The target was a bacterial DUF3574 domain-containing protein.

Target sequence: MPSIAKQYEIYLPILYNDGTEIETGKFDTIEQELVEQFGGVTAMQRQFPLKGMWKGERQTYLDKIVVFTVVDFRGSVGQDFFTHYKEELKQRFQQEEILITAHDLTVI

Starting nanobody, numbered sequentially along the chain: QVQLVESGGGLVQPGGRLRLSCAASGFTYGNPYRQWYRQSPGTERELVAAIFSSGSTTDYGDSVKGRFTISRDNAKTTVYLEMNSLKPEDTATYYCSAWKANNQYWGRGTQVTVSS

Modelled complex:
Amino acid sequence: MPSIAKQYEIYLPILYNDGTEIETGKFDTIEQELVEQFGGVTAMQRQFPLKGMWKGERQTYLDKIVVFTVVDFRGSVGQDFFTHYKEELKQRFQQEEILITAHDLTVI
Amino acid sequence: QVQLVESGGGLVQPGGRLRLSCAASGFTYGNPYRQWYRQSPGTERELVAAIFSSGSTTDYGDSVKGRFTISRDNAKTTVYLEMNSLKPEDTATYYCSAWKANNQYWGRGTQVTVSS
């Protein structure tokens, strides 16, 4: 029978807000933490153009990001972990916001 | 082999204090997220406190905020729970917990009893 799981994606910048590079060791640590927590992780560096309006100003930038993907085969516990992990990552990456998405999966 | 061993429980009067310890072994890549839970007979286990590998990102159950403090010593792979201003409602078996490869592991638990 297929089982239900959740896939989480964590979107992280490669630069601090002042434009300096974020230490590669921080990404290595995240990979290690997610492998320990979930048994596996996929990491992908993507170029992610962002567009937006701020007080009537159009804002566009091309940025490289790292996306970590994990699957929570239990379907129920990862949400609590990622709620707290988001706050931890905001501190580590000096960001006011960190995007984490969750998707329901059926595992064949 | 993952092992979690709690210690430090006991009998204490209301307003008293205790310090619980949880020693861990069997983790390969460090253990980023450690927790304390508690359970009274007839109830579900509830989260008491959680701590991340940095030691600075923590969370607490509403009923223990301001009274309990979680901390960790990564060199010893040990997590602590300082419990102050203990109340009869804190009476429970306290379990430490950690996750490895999508499985949650528990210690045997340590009994805390708050009674006059």

All structures, and all verdicts on whether a change helped, hurt or preserved binding, were computed rather than measured.

## Step 1: Thr57Trp

The starting design served as the first reference. It had no reliably modelled binding mode, so no contacts could be assigned to Thr57 in its CDR2. Thr57Trp ranked worse and was dropped. The variant could not be placed with confidence either, leaving no structural explanation.

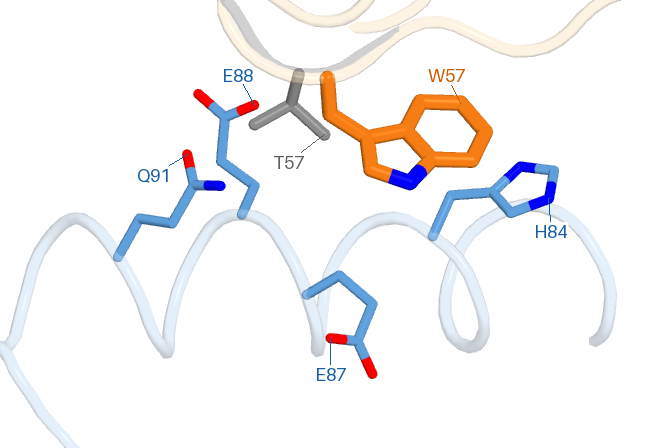
Thr57Trp near target His84, Glu87, Glu88 and Gln91, with the old side chain in gray, the new one in orange and target residues in blue. Throughout, dashed lines are the polar contacts of just the one model drawn; a bond that most other predictions lack is treated as absent in the text.

## Step 2: Pro32Leu + Ser56Tyr + Asn102Ile

One residue changed in each CDR, none with a known partner on the target. The combination was inferior by the score and was discarded. Its placement remained uncertain, and no single substitution could be blamed.

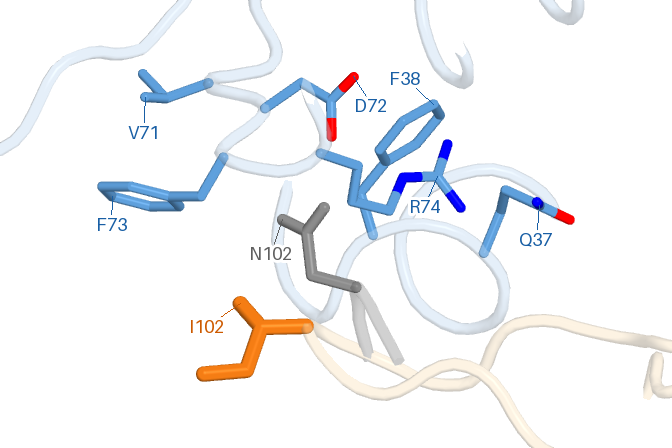
Asn102Ile beside target Gln37, Phe38 and Val71 to Arg74.

## Step 3: Asn102Gln

Asn102 in CDR3, still without assignable contacts, was lengthened by one methylene. Predicted affinity rose sharply, and this design became the reference.

The complex now had a defined arrangement. Gln102 made a main-chain hydrogen bond with the backbone of target Gln37, while its side chain bonded to the backbones of Phe38, Val71 and Phe73. It also lay against target Phe38, Asp72 and Arg74. The extra reach probably let the amide bridge two stretches of target chain and anchor the loop.

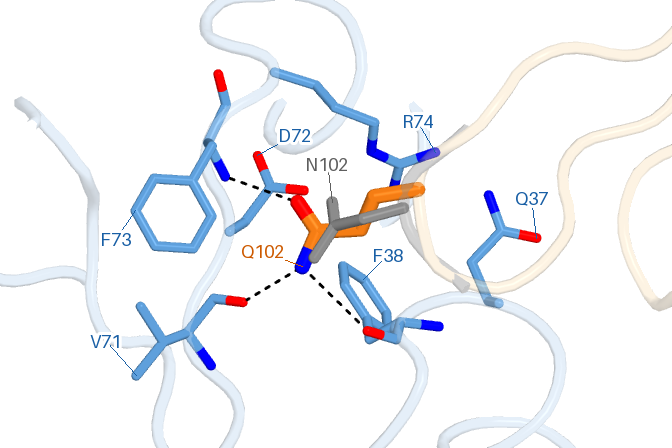
Asn102Gln among target Gln37, Phe38, Val71 and Phe73.

## Step 4: Tyr29Trp

Tyr29 in CDR1 rested against target Gln32. Tryptophan ranked about the same, so tyrosine stayed. The larger ring kept that contact, suggesting that extra aromatic surface had little to offer. A new hydrogen bond from binder Thr57 to target Glu88 brought no evident net benefit.

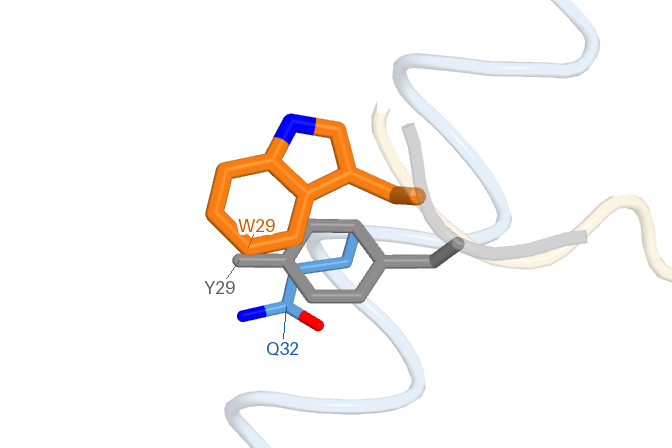
Tyr29Trp next to target Gln32.

## Step 5: Thr57Arg

Binder Thr57, which now sat against target His84, was replaced by arginine. The variant was a far poorer predicted binder and was rejected. It no longer had a dependable placement. Although the target had glutamates nearby, a long charged side chain may have been hard to fit here.

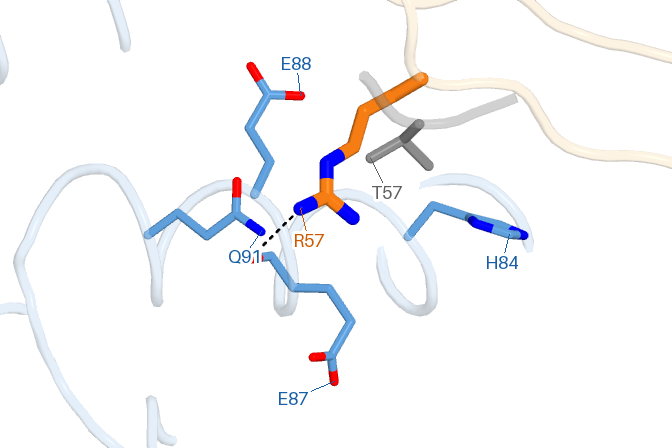
Thr57Arg with target His84, Glu87, Glu88 and Gln91.

## Step 6: Asn31Lys

Asn31 in CDR1 only grazed target Glu36. With lysine the design ranked far worse, and asparagine was retained. No trustworthy arrangement emerged, so the cause was unclear, but putting a positive charge near a carboxylate was evidently no guarantee of a useful salt bridge.

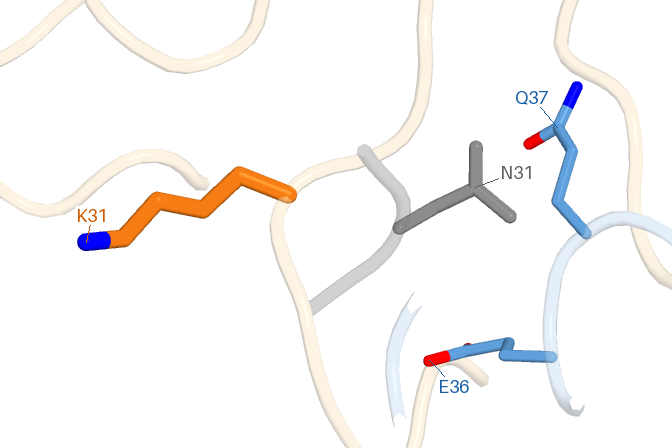
Asn31Lys near target Glu36 and Gln37.

## Step 7: Ser53Ile

Ser53 in CDR2 hydrogen-bonded to target Glu33, Glu88 and Arg92. The isoleucine variant was predicted to bind better and became the reference.

Ile53 made only a hydrogen bond from its backbone to target Glu88, so the contacts did not explain the gain. One possibility was that a beta-branched side chain, which restricts backbone motion, steadied the loop. Exposed hydrogen bonds can also be worth little, because water competes for them.

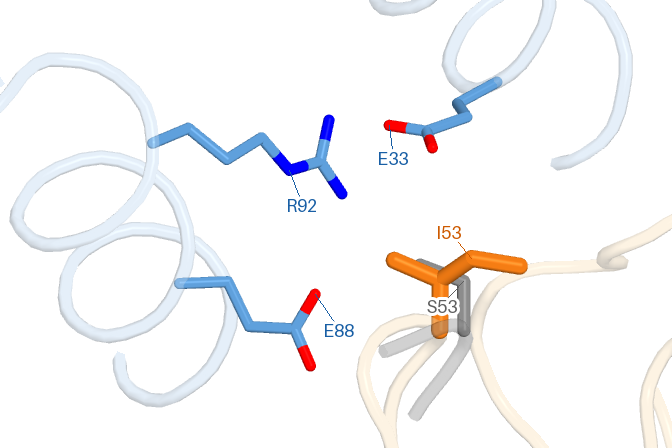
Ser53Ile beside target Glu33, Glu88 and Arg92.

## Step 8: Asp59Leu

Asp59 in CDR2 leaned on target His84. Predicted affinity fell with leucine, and the substitution was not kept. Leu59 still touched the histidine, so no lost contact accounted for the result. The position may have preferred a carboxylate beside the imidazole ring.

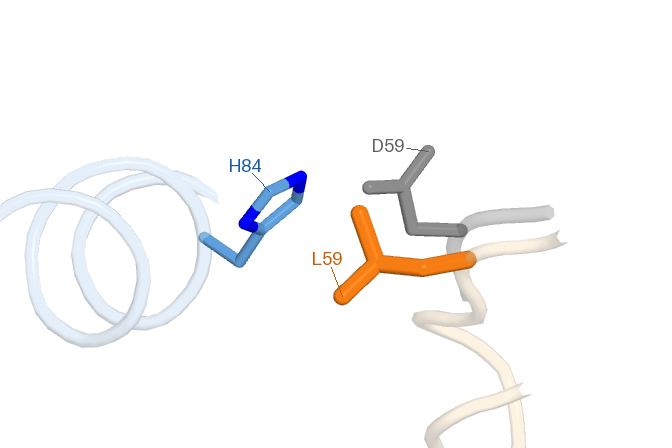
Asp59Leu next to target His84.

## Step 9: Gln102Ile

Isoleucine replaced binder Gln102, whose amide engaged the target backbone at Phe38, Val71 and Phe73. The design was far inferior by the score, and the reference stood. The complex could no longer be modelled with confidence. A branched hydrocarbon cannot make side-chain hydrogen bonds, which probably cost the loop its anchor.

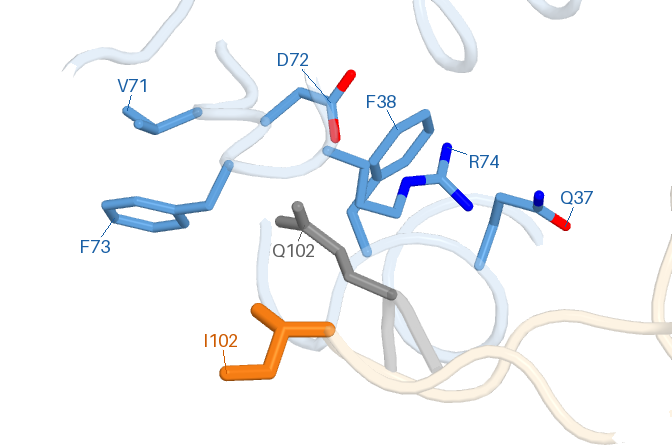
Gln102Ile with target Gln37, Phe38 and Val71 to Arg74.

## Step 10: Thr57Val

Binder Thr57 contacted target His84 and Glu88. Exchanging it for the similarly shaped valine left predicted affinity essentially unchanged, and threonine remained. Val57 kept both contacts and also reached target Glu87. Together with the tryptophan and arginine results, this suggested that compact shape mattered more than the hydroxyl.

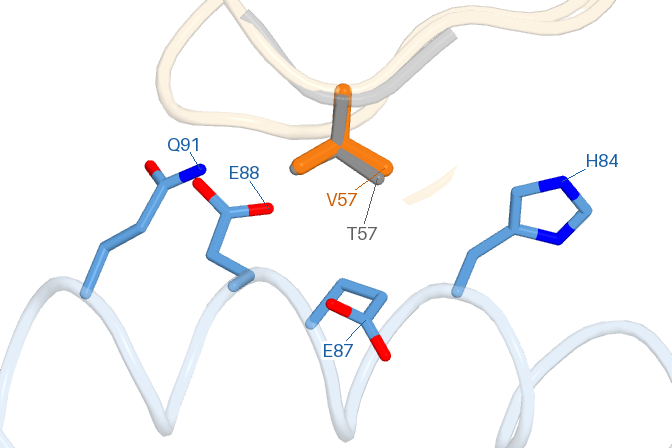
Thr57Val near target His84, Glu87 and Glu88.

## Step 11: Gly30Ser + Ile53Thr + Trp99Tyr

In the reference, Gly30 had no stable partner, Ile53 bonded through its backbone to target Glu88, and Trp99 in CDR3 lay against target Gln37, Arg74 and Val77. The triple variant ranked better, and all three substitutions were carried forward.

Thr53 kept the backbone bond, packed against target Glu33 and hydrogen-bonded to Glu33 and Arg92. Ser30 brushed target Glu33 and Glu36, while Tyr99 retained the Arg74 and Val77 contacts. Binder Tyr29 gained contact with target Val35 and a backbone hydrogen bond to Glu36, as binder Asn31 lost its bond to that glutamate. Threonine may have combined the branching of isoleucine with the hydroxyl of serine, but the credit could not be divided among the three changes.

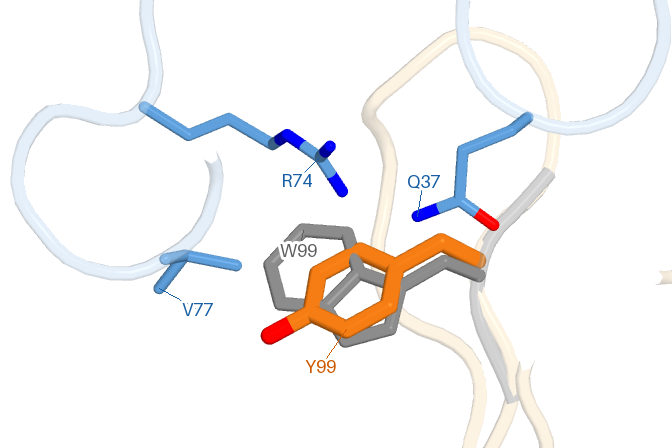
Trp99Tyr beside target Gln37, Arg74 and Val77.

## Step 12: Phe27Leu + Thr28Pro + Ser54Phe

Binder Phe27 touched target Glu36, and the backbone of Thr28 hydrogen-bonded to it. Binder Ser54 held target Glu88 through both backbone and hydroxyl. Predicted affinity fell steeply with the three substitutions, and none was kept.

Leu27 had no lasting contact, and Pro28, lacking a backbone NH, merely rested on Glu36. Phe54 gave up the Glu88 bonds and lay against target Glu33. Binder Tyr29 also lost its hold on target Gln32, Val35 and Glu36, although Asn31 regained its Glu36 bond. Disruption around both Glu36 and Glu88 was the likely cause, with individual shares unknown.

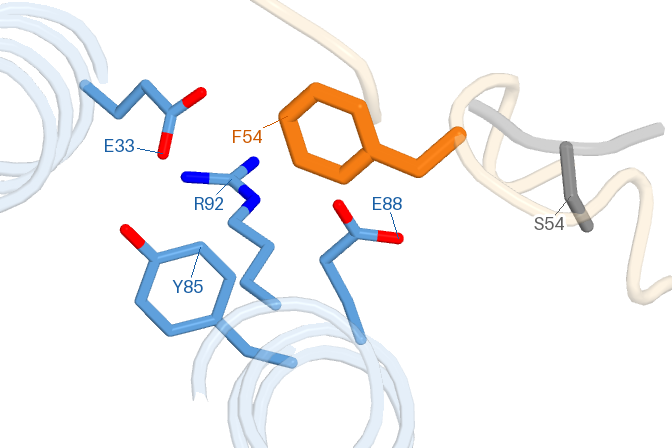
Ser54Phe near target Glu33, Tyr85, Glu88 and Arg92, with the old binder overlaid on the new pose.

## Step 13: Gln102Asn

This substitution shortened binder Gln102, which reached the backbones of target Phe38, Val71 and Phe73. It gave a poorer predicted binder, so glutamine stayed.

Asn102 kept the main-chain pairing with target Gln37 and bonded to Asp72 and, through its own backbone, Arg74, but the amide's bonds to target backbone were gone. Binder Ala101 lost its pairing with Gln37, and Asn31 and Lys100 came away from target Glu36. The same functional group apparently needed the longer stalk.

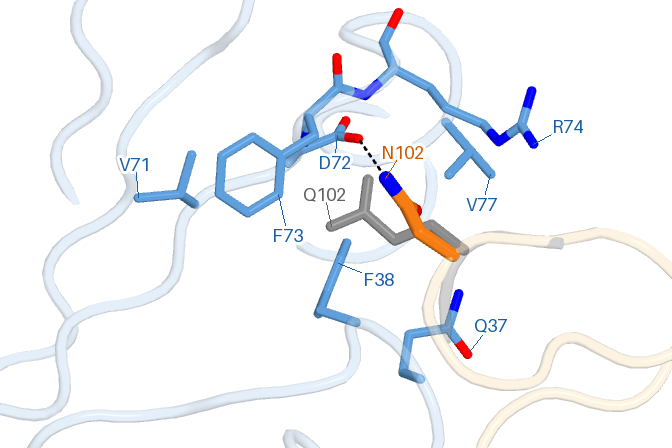
Gln102Asn among target Gln37, Phe38, Asp72 and Arg74.

## Step 14: Phe52Ile + Ser54Gly + Thr58Glu

In CDR2, Phe52 nestled among target Phe81, His84, Tyr85 and Glu88, Ser54 bonded to Glu88, and Thr58 skimmed His84. The combination was predicted to bind far worse and was set aside.

Ile52 no longer reached Tyr85, Gly54 hardly met Glu88, and Glu58 found no steady partner. Binder Ser56 gained a hydrogen bond to Glu88 while Thr57 lost one. Reduced aromatic packing and the missing Ser54 bonds were both plausible causes, though neither was tested alone.

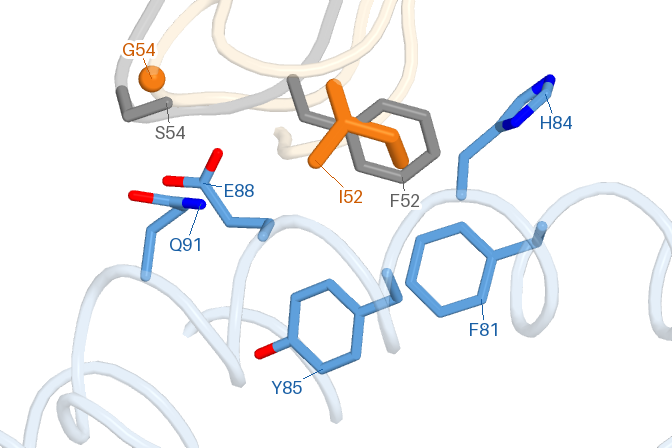
Phe52Ile + Ser54Gly with target Phe81, His84, Tyr85 and Glu88.

## Step 15: Tyr29His + Thr57His + Asp59Asn

Binder Tyr29 covered target Gln32 and Val35 and made a backbone bond to Glu36. Binder Thr57 and Asp59 both touched target His84, hydrogen-bonding to Glu88 and His84 respectively. The variant ranked worse, leaving the reference unchanged.

His29 had no persistent contact. His57 bonded to His84 and touched Glu87 in place of Glu88, while Asn59 kept only its packing. Binder Phe27, Thr53 and Tyr99 lost interactions as Thr28, Ser30 and Asn31 gained some. Losing the tyrosine's contacts may have mattered, but too much shifted to isolate a cause.

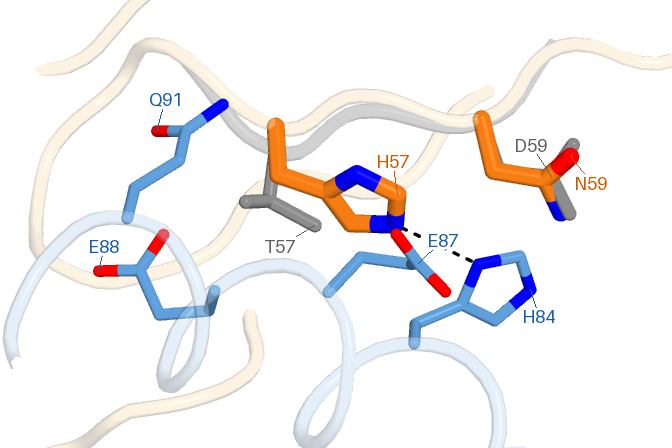
Thr57His + Asp59Asn beside target His84, Glu87 and Glu88.

## Step 16: Thr53Phe

Binder Thr53 hydrogen-bonded to target Glu33 and Arg92, and through its backbone to Glu88. Phenylalanine was inferior by the score and was not adopted. Phe53 made only glancing contact with those residues. Since nonpolar isoleucine had done well here, the ring's bulk or the loss of beta-branching was a likelier problem than hydrophobicity.

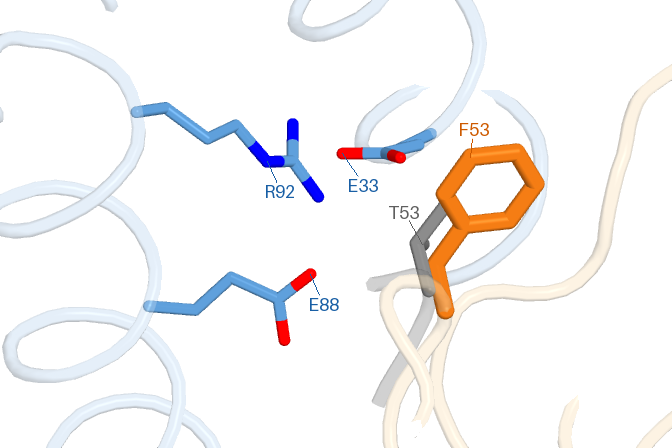
Thr53Phe near target Glu33, Glu88 and Arg92.

## Step 17: Gln102Ala

Binder Gln102 was trimmed to alanine, removing the amide that joined target Phe38, Val71 and Phe73. Predicted affinity fell, and glutamine was again retained.

Ala102 still paired with the target Gln37 backbone and touched Phe38, and its backbone bonded to Arg74. Binder Asn103 gained a bond to Arg74 and Tyr29 a contact with target Glu36, but Asn31, Tyr99 and Lys100 lost packing. Alanine probably fitted where isoleucine could not, yet supplied none of the amide's anchoring.

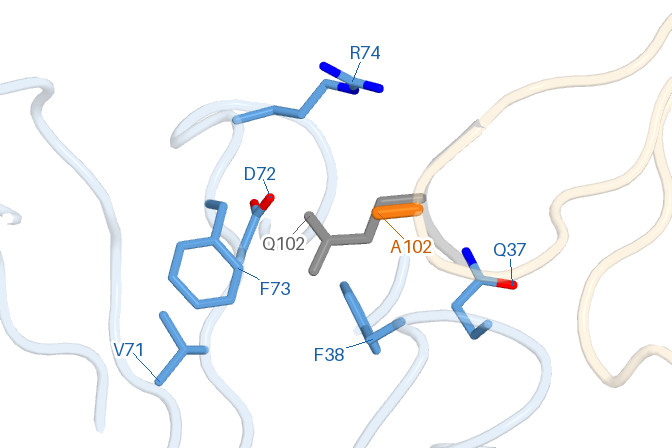
Gln102Ala with target Gln37, Phe38 and Val71 to Arg74.

## Step 18: Tyr33Arg

Tyr33 in CDR1 lay against target Gln37 and Phe81. The arginine variant was superior by the score and became the reference.

Arg33 preserved the Phe81 contact and formed a salt bridge with target Asp80. Its long side chain seemingly supplied packing and a complementary charge together. Binder Asp59 also ended up near Asp80, a potential repulsion that the arginine may have softened.

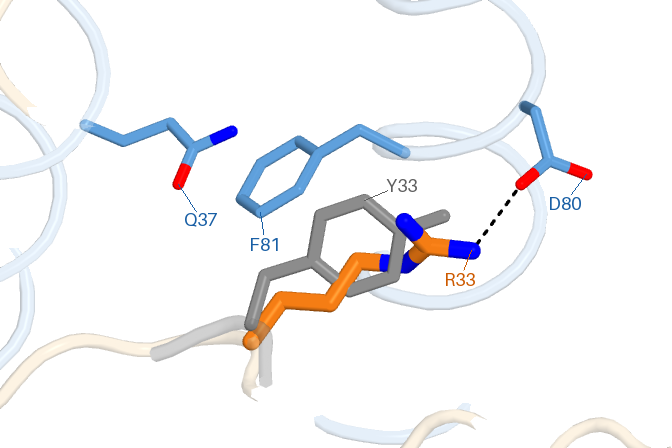
Tyr33Arg beside target Gln37, Asp80 and Phe81.

## Step 19: Tyr29Phe + Thr53Ser + Gln102Asn

Binder Tyr29 engaged target Gln32, Val35 and Glu36, Thr53 bonded to target Glu33 and Glu88, and Gln102 held the target backbone at Phe38, Val71 and Phe73. The variant ranked far worse and was rejected.

Phe29 reproduced the tyrosine's contacts. Ser53 bonded to target Glu33 and Arg92 but lost the Glu88 link, and Asn102 again traded glutamine's bonds for ones to Asp72 and Arg74. Binder Asn31 and Ala101 lost interactions, and Tyr99 moved from target Arg74 to Gln37. Gln102Asn had been unfavorable alone and probably contributed, with the other substitutions perhaps deepening the drop.

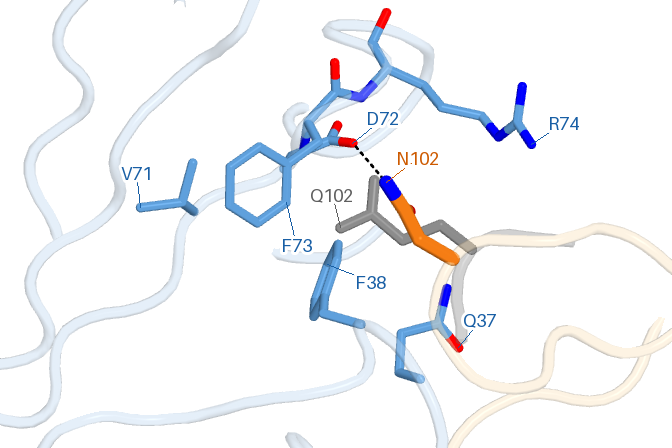
Gln102Asn near target Gln37, Phe38 and Val71 to Arg74.

## The final design and what the target wants

The best design was the reference from step 18, carrying Gly30Ser + Tyr33Arg + Ser53Thr + Trp99Tyr + Asn102Gln. It was predicted to bind far better than the start, with a confidently modelled interface.

Final sequence: QVQLVESGGGLVQPGGRLRLSCAASGFTYSNPRRQWYRQSPGTERELVAAIFTSGSTTDYGDSVKGRFTISRDNAKTTVYLEMNSLKPEDTATYYCSAYKAQNQYWGRGTQVTVSS

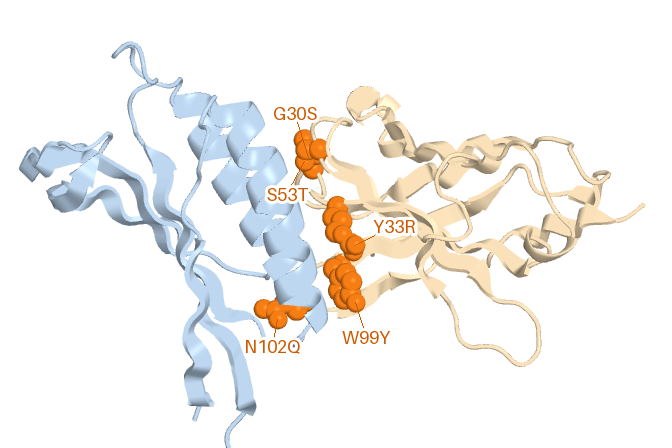
The whole final complex, with the target in pale blue, the binder in pale orange and side chains that differ from the start as orange spheres.

Above all, the predictions favored glutamine at binder position 102, where its amide could reach the target backbone. They also favored arginine at 33, facing target Asp80 and Phe81, and a compact beta-branched residue at 53. Threonine and valine served about equally at 57, as did tyrosine and tryptophan at 29, and aspartate was preferred to leucine at 59.

Less direct evidence, from combined substitutions, supported keeping binder Phe52 on the target's aromatic patch of Phe81, His84 and Tyr85, Ser54 on target Glu88, Tyr99 against target Arg74 and Val77, and the CDR1 backbone free to bond with target Glu36.

The predictions disfavored shortening binder Gln102 or making it nonpolar, placing bulky side chains at 53 or 57, and adding positive charge at 31 or 57, even with target glutamates close by.